The target was a RelE/ParE family toxin of a type II toxin-antitoxin system from Mucilaginibacter, possibly just one domain of it: MKFEIVFSDAAHETFTAIQSQILDKWGKKSVIKFEKRVLKILEIISVSPFIYEAANINVNVRKASVHKNCSCFYKIGETSITVLFFWDNRQEPM

The starting binder was a nanobody (VHH): DVQLVESGGGSVQAGGSLRLSCAASGRTSSIFIVAWFRQAPGKEREFVVAILWSDGSTSYADSVKGRFTISVDNAKDTVYLQMNSLKPEDTAVYYCAAITISYREDDTPTYWGLGTQVTVSS

Here is the predicted structure of the unmutated complex.
Amino acid sequence: MKFEIVFSDAAHETFTAIQSQILDKWGKKSVIKFEKRVLKILEIISVSPFIYEAANINVNVRKASVHKNCSCFYKIGETSITVLFFWDNRQEPM
Amino acid sequence: DVQLVESGGGSVQAGGSLRLSCAASGRTSSIFIVAWFRQAPGKEREFVVAILWSDGSTSYADSVKGRFTISVDNAKDTVYLQMNSLKPEDTAVYYCAAITISYREDDTPTYWGLGTQVTVSS
């Protein structure tokens, strides 16, 4: 079964913020690397949503690592996965 | 539902400080992350800072790191944003947002406050 991926408002806002910061600090090639890693993670969780560690055991929220100190929080629903927030504390380029 | 009420905005000279509050009410047990965003006139809304409700860990935008501090008072369900060393480019409407989660698939909305104006003059 393949889950539909949905972005919350906050996920969209934080994804865009990270794209802008990477572009300003490290350039377009690094933005493309970030985007490809996120796409790969979304593909993985759409098929295997429980593969990453639990962030909240009560409500099916998981934390996927995009990069060292950069994470993606998502919630597993019945037929869809909601990306909740991109959490970024990176001090290194992708 | 979660309701958010921001307060503490105002006018200050560059180099000054302000403390914003975001009081949460309603289904506050559903809150996962509280974040501050800001929007200056004619610009896209931008991320400022976030705090994980459960463990207090934080994430700051580079533009505010070292100047702004987020904290939470769990007893009052209130999040604070201490803004120091304010600059004219910090002038914006500041919005509090709550990223919520629940047991049901359709209960993952983001709730937004109405915003509070911060004006920093040179």

The site centered on a hydrophobic stretch of the target's strands, made of Val61, Phe73, Leu84, Phe85 and Trp87. Around it lay the helix residues Ala10, Glu13, Thr14, Gln21 and Lys25, and polar edges at Lys75, Glu78, Asp88 and Asn89. The binder covered it with all three CDR loops and part of its framework. Residues are numbered sequentially along each chain, with no antibody numbering scheme.

All structures and binding effects here were computed rather than measured, and may be mistaken. Each step made one mutation in the binder and was compared with the best design so far.

## Step 1: Ala35→Glu

With Ala35→Glu in CDR1, the modelled interface deteriorated severely. The alanine had rested against the target's Phe85, whereas the glutamate variant found no reliable binding position. A longer, charged side chain probably could neither fit nor stay hydrated beside that ring.

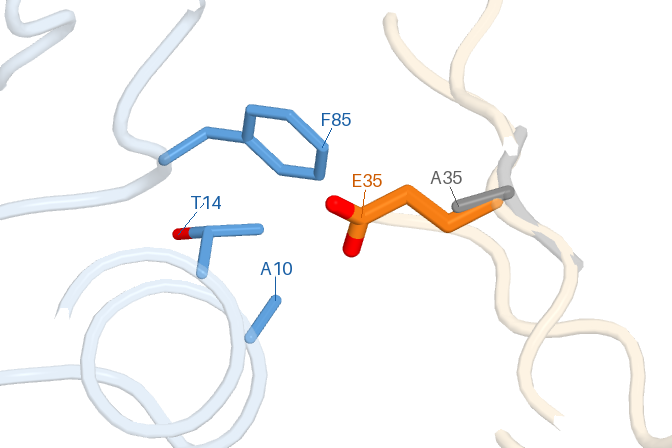
Ala35→Glu laid onto the earlier pose near the target's Ala10, Thr14 and Phe85, with the old side chain gray, the new one orange and target residues blue. Here and below, any dashes link polar atoms that lie close in one sampled model; a bond that most other predictions lack is treated as absent in the text.

## Step 2: Ile99→Leu

Ile99→Leu in CDR3 came out behind in the prediction. Leucine kept the contacts with the target's Ala10 and Leu84 but missed Phe85. Elsewhere, the binder's Thr108 reached the target's Leu84, while its Ile101 left the target's Val61. The two isomers branch at different carbons, so shape seemed to matter here as well as hydrophobicity.

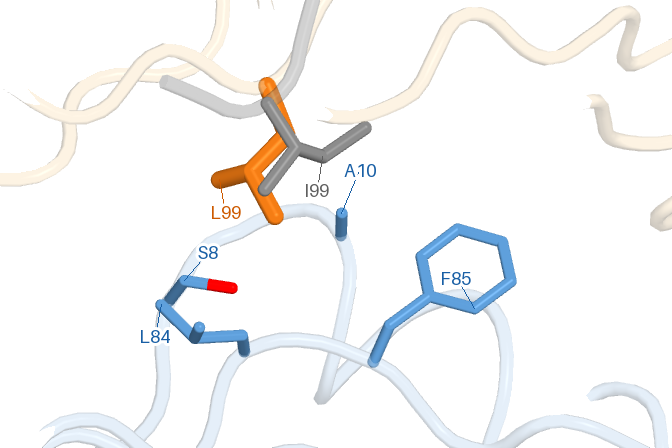
Ile99→Leu with the target's Ser8, Ala10, Leu84 and Phe85.

## Step 3: Leu52→Tyr

The modelled interaction became much weaker with Leu52→Tyr in CDR2. Leucine had lain against the target's Phe73 and Trp87, and with tyrosine the complex could not be modelled with confidence. A rigid ring may have been too bulky for the space beside those aromatic residues.

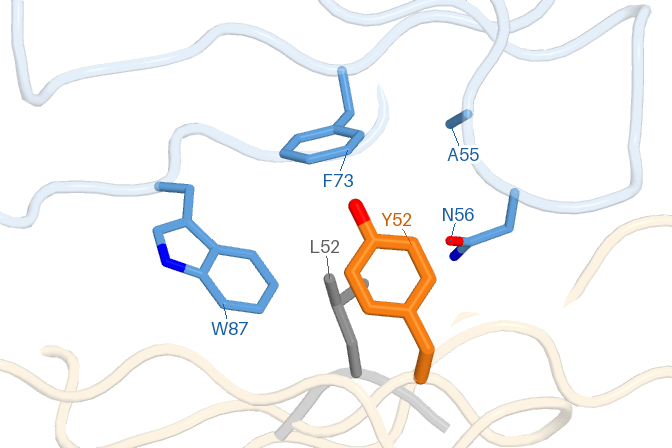
Leu52→Tyr with the target's Ala55, Asn56, Phe73 and Trp87.

## Step 4: Ser59→Pro

Ser59→Pro, also in CDR2, fell far behind in the prediction. Serine had touched the target's Trp87 and hydrogen-bonded to the backbone of Asp88, but the variant had no dependable pose. Proline cannot donate a hydrogen bond and also restricts the backbone, and either property could have hurt.

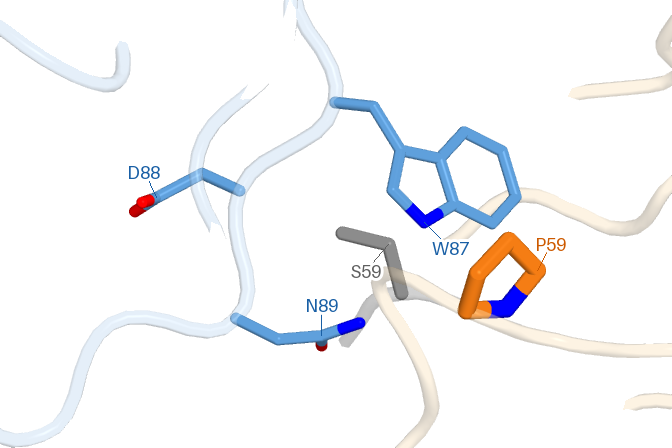
Ser59→Pro laid onto the earlier pose beside the target's Trp87, Asp88 and Asn89.

## Step 5: Ala50→Tyr

After Ala50→Tyr in CDR2, the modelled interface deteriorated sharply. Alanine's methyl group had nestled against the target's Phe85 and Trp87, and no convincing complex emerged with tyrosine. The surfaces probably met too closely there to admit a ring.

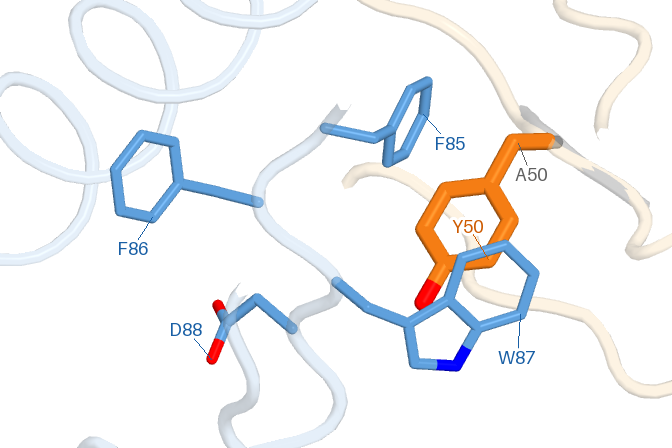
Ala50→Tyr laid onto the earlier pose near the target's Phe85, Phe86, Trp87 and Asp88.

## Step 6: Ile101→Val

Ile101→Val in CDR3 came out ahead in the prediction. Valine kept isoleucine's contacts with the target's Val59 and Val61 and added Lys75 and Leu84, which the binder's Thr108 now touched too. Being shorter by one carbon may have let the loop settle closer while keeping a branched, nonpolar side chain. The mutation was carried forward.

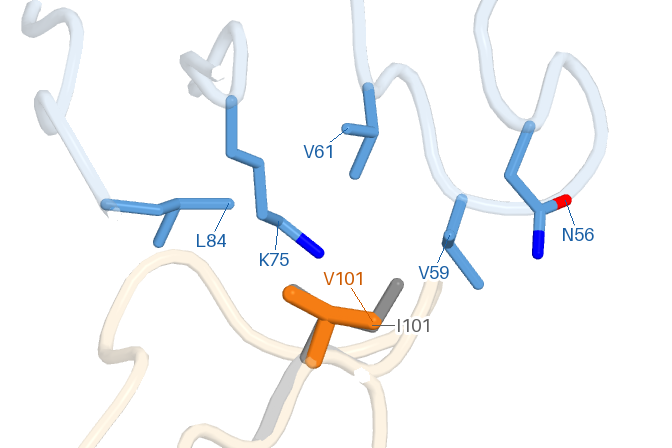
Ile101→Val with the target's Asn56, Val59, Val61, Lys75 and Leu84.

## Step 7: Ser59→Lys

Ser59→Lys made the modelled interaction much weaker. Lysine still touched the target's Trp87, but the hydrogen bond to the Asp88 backbone disappeared, as did the one from the binder's Thr58 backbone to the target's Asn89. A new bond between the binder's Asp62 and the target's Gln21 did not compensate. Together with the proline result, this suggested that serine's short hydroxyl side chain anchored this edge.

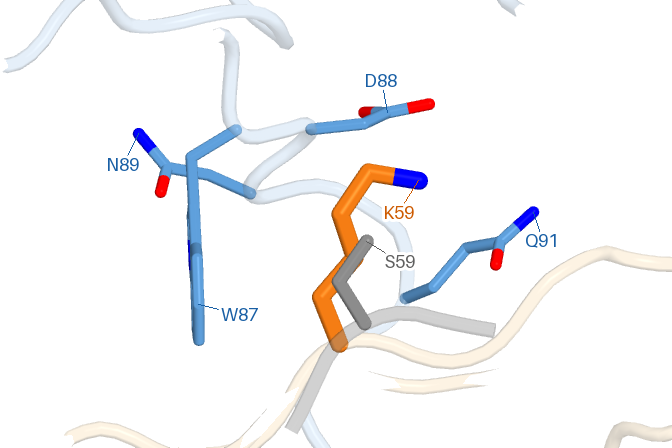
Ser59→Lys with the target's Trp87, Asp88, Asn89 and Gln91.

## Step 8: Phe32→Leu

The modelled interface deteriorated with Phe32→Leu in CDR1. Phenylalanine had packed against the target's Val61, Phe73 and Leu84, which leucine only grazed. Though still hydrophobic, the smaller side chain apparently lacked the reach to cover this patch.

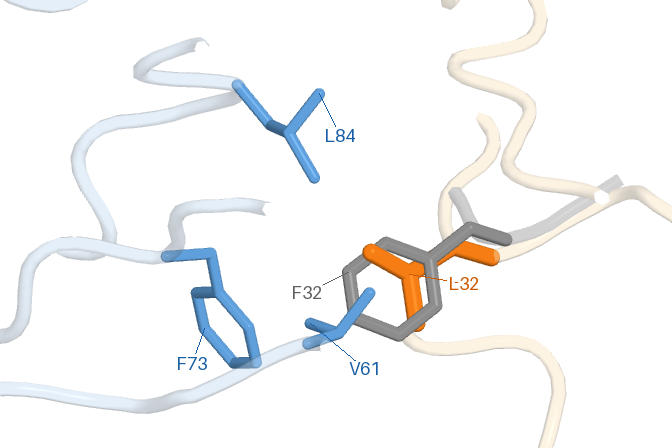
Phe32→Leu with the target's Val61, Phe73 and Leu84.

## Step 9: Ile99→Lys

Ile99→Lys came out far behind in the prediction. Isoleucine had sat among the target's Ala10, Leu84 and Phe85, and the lysine variant could not be placed reliably. Burying a charge among nonpolar groups is costly, which probably added to the shape mismatch seen with leucine.

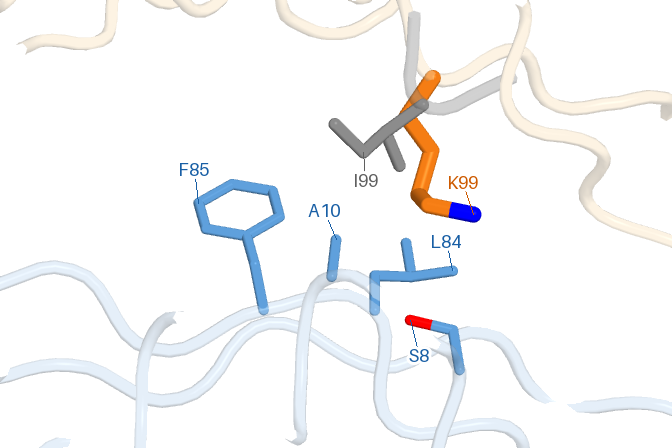
Ile99→Lys with the target's Ser8, Ala10, Leu84 and Phe85.

## Step 10: Thr110→Glu

With Thr110→Glu in CDR3, the modelled interaction got stronger. Threonine had hardly reached the target's Ser8, Asp9 and Ala10, whereas glutamate packed against Ser8 and Asp9 and hydrogen-bonded to the backbone of Asp9 and Ala10. Backbone NH groups at the start of a helix are good partners for a carboxylate, which may have outweighed repulsion from Asp9.

The binder's Phe37, Pro109 and Trp112 also gained contacts with the target's Ala10, Thr82 and Asp9, respectively. Its Phe32 left the target's Val61 and Leu84, and its Thr58 lost the bond to the target's Asn89. Glu110 joined Val101 in the best design so far.

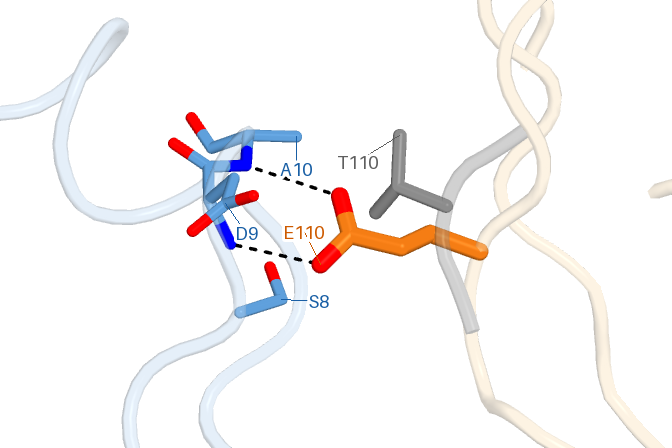
Thr110→Glu with the target's Ser8, Asp9 and Ala10.

## Step 11: Leu52→Phe

Leu52→Phe weakened the modelled interaction greatly. Leucine at this stage touched only the target's Trp87, and phenylalanine added Phe73. However, the binder's Ile33 lost that same Phe73, and its Pro109 and Trp112 left the target's Thr82 and Asp9. The ring seemed to displace its neighbors, pointing to bulk as the problem it shared with tyrosine.

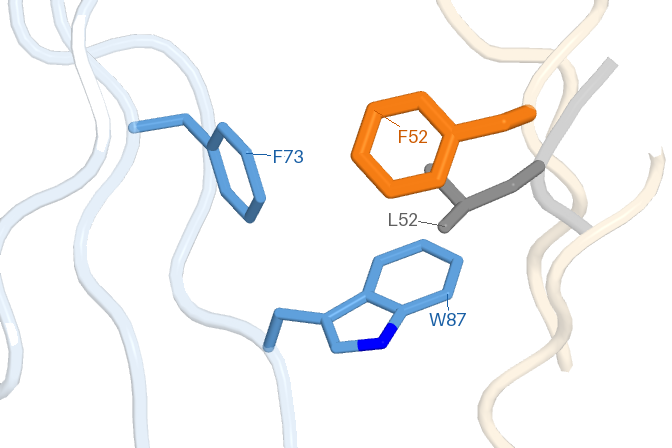
Leu52→Phe with the target's Phe73 and Trp87.

## Step 12: Ser102→Lys

Ser102→Lys in CDR3 left the prediction essentially level. The serine's backbone had hydrogen-bonded to the target's Lys75, while lysine made no lasting contact. The binder's Trp112 also left the target's Asp9, but its Phe32 gained the target's Asn56 and Val61, and its Leu52 gained the target's Phe73. These shifts may have cancelled out, and serine was retained.

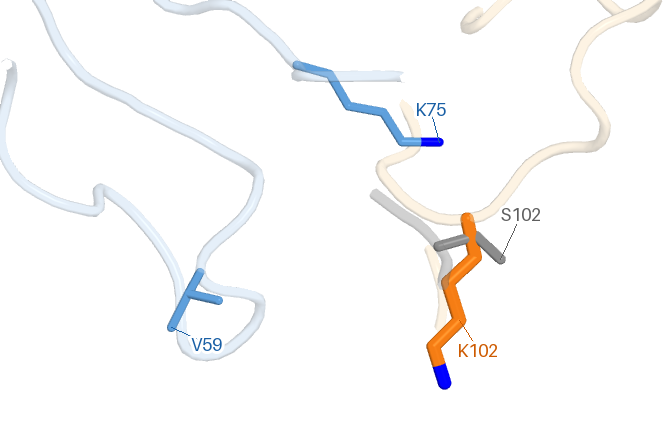
Ser102→Lys with the target's Val59 and Lys75.

## Step 13: Ile33→Val

The modelled interface deteriorated badly with Ile33→Val in CDR1. Isoleucine had spanned the target's Phe73, Phe85 and Trp87, but valine reached only Phe85. The binder's Ala35 and Ala50 lost the target's Phe85, and its Phe37 lost the target's Thr14, despite new contacts from the binder's Phe32 and Tyr103. The same trimming that helped at position 101 apparently loosened the core here.

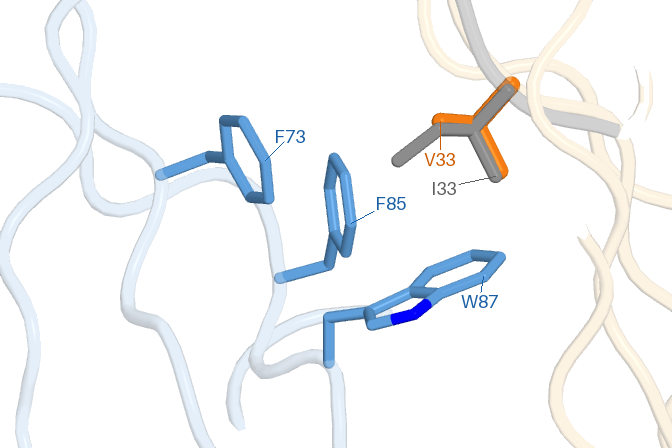
Ile33→Val with the target's Phe73, Phe85 and Trp87.

## Step 14: Ile99→Trp

Ile99→Trp ended far behind in the prediction. Isoleucine had been packing against the target's Leu84 and Phe85, and tryptophan yielded no trustworthy pose. Its double ring was probably too large for a space that, judging from all three replacements, closely matched isoleucine.

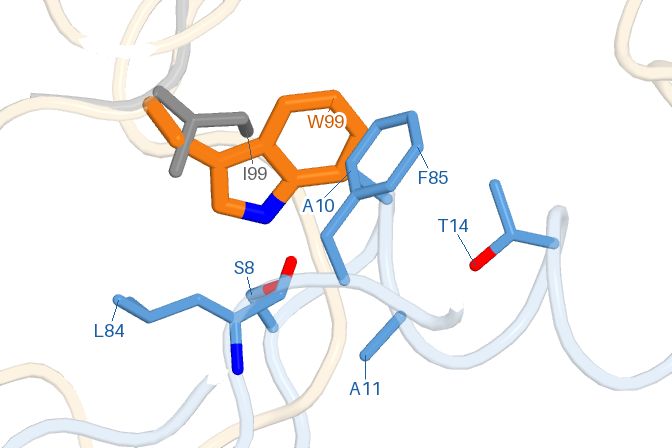
Ile99→Trp laid onto the earlier pose near the target's Ser8, Ala10, Ala11, Thr14, Leu84 and Phe85.

## Step 15: Ala50→Ser

With Ala50→Ser, the modelled interaction got far weaker. The binder took a different pose, in which serine touched the target's Ile57 and hydrogen-bonded to its backbone and to Asn58, away from alanine's partners Phe85 and Trp87. Since tyrosine had also fared poorly, the original spot seemed to need a side chain both tiny and nonpolar.

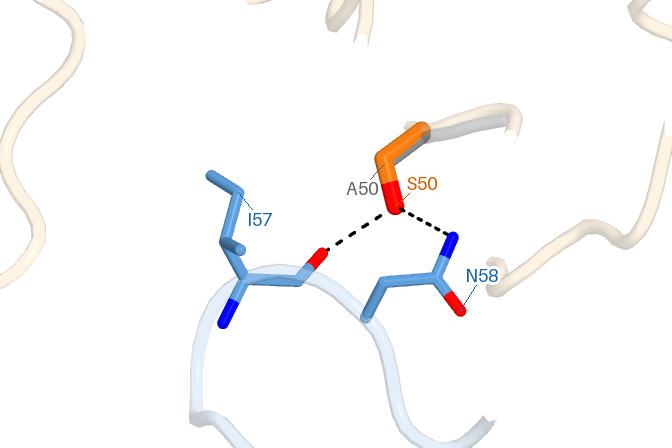
Ala50→Ser with the target's Ile57 and Asn58, the old binder laid onto the new pose.

## Step 16: Phe32→His

Phe32→His caused a large deterioration in the modelled interface. Histidine touched the target's Val61 instead of Phe73. The binder's Leu52 gained that Phe73, but its Ile33 lost it, and its Pro109 and Trp112 left the target's Thr82 and Asp9. Neither leucine nor this smaller, more polar ring could stand in for phenylalanine, suggesting that the patch needed a broad hydrophobic face.

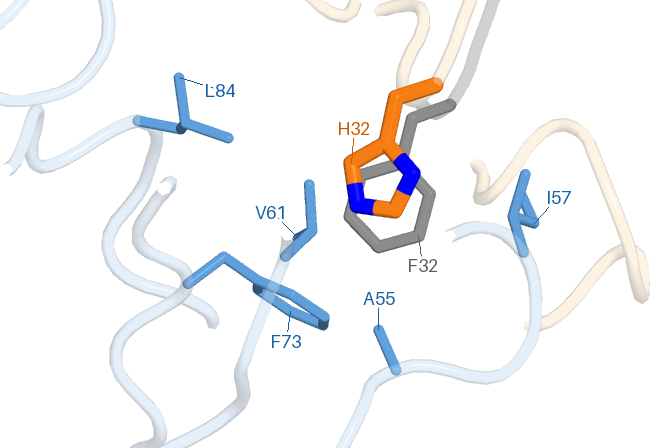
Phe32→His with the target's Ala55, Ile57, Val61, Phe73 and Leu84.

## Step 17: Ala35→Glu

Ala35→Glu, now made alongside Val101 and Glu110, again came out far behind in the prediction. Alanine's contact with the target's Phe85 once more gave way to a complex with no reliable pose. The CDR3 changes had apparently done nothing to make this spot accept a longer, charged residue.

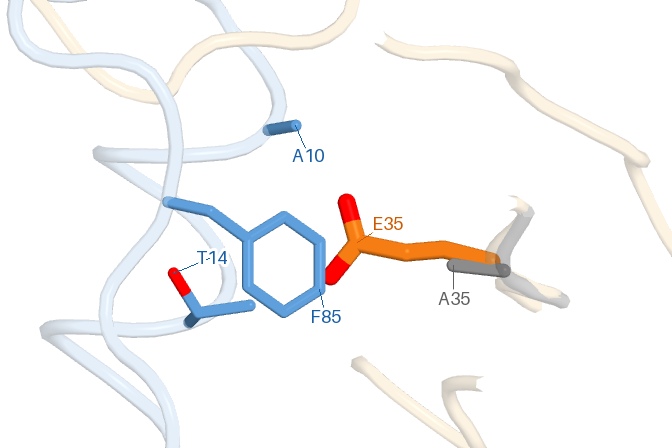
Ala35→Glu laid onto the earlier pose near the target's Ala10, Thr14 and Phe85.

## Step 18: Asp55→Gly

The modelled interface improved with Asp55→Gly in CDR2. Neither residue made steady contact with the target. Elsewhere, the binder's Tyr103 gained the target's Asn58, and its Trp112 lost the target's Asp9. These contacts did not clearly explain the result, though glycine may have eased the loop's turn. The mutation was kept.

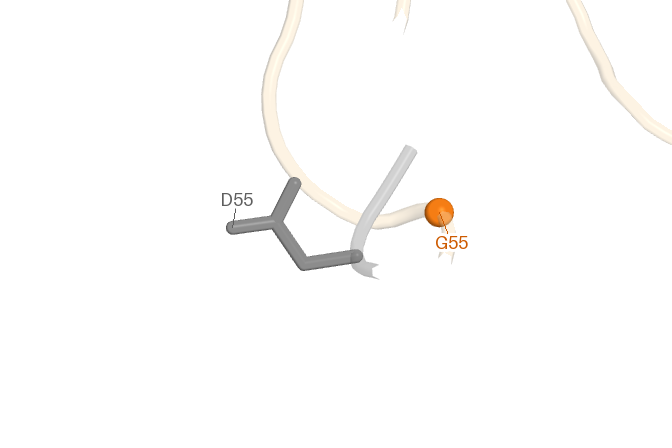
Asp55→Gly, with no target residue close enough to be drawn.

## The resulting design

The overall best design combined Ile101→Val, Thr110→Glu and Asp55→Gly. It came out far ahead of the start in the prediction, with a confidently modelled interface.

Its sequence was: DVQLVESGGGSVQAGGSLRLSCAASGRTSSIFIVAWFRQAPGKEREFVVAILWSGGSTSYADSVKGRFTISVDNAKDTVYLQMNSLKPEDTAVYYCAAITVSYREDDTPEYWGLGTQVTVSS

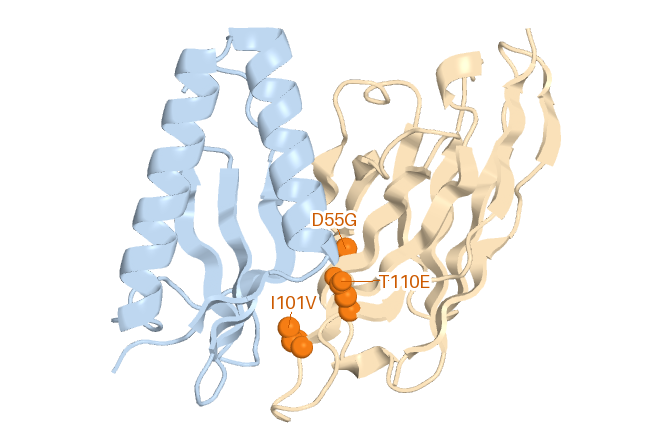
The whole final complex, with the target pale blue, the binder pale orange and the side chains that differ from the start as orange spheres.

## What this target wanted from a binder

The predictions favored a closely fitted nonpolar surface over the target's Phe73, Leu84, Phe85 and Trp87. On the binder, that meant a broad hydrophobic ring at position 32, isoleucine at 33 and 99, alanine at 35 and 50, and leucine rather than an aromatic residue at 52. Framework residues Phe37 and Phe47 lay against the target's helix, and Arg45 and Asp62 formed salt bridges with the target's Glu13 and Lys25, though none of these was varied.

The modelled gains came around that core. The predictions favored a compact valine at binder position 101, beside the target's Val61, and glutamate at 110, where it could accept hydrogen bonds from the backbone of the target's Asp9 and Ala10. They also preferred glycine at binder position 55 and the original serine at 59, which bonded to the target's Asp88 backbone, while 102 tolerated lysine.

They argued against putting charges, polar groups or larger rings into the core, and against shortening or reshaping its hydrophobic side chains. Even swaps as mild as Ile33→Val and Ala50→Ser brought large predicted losses.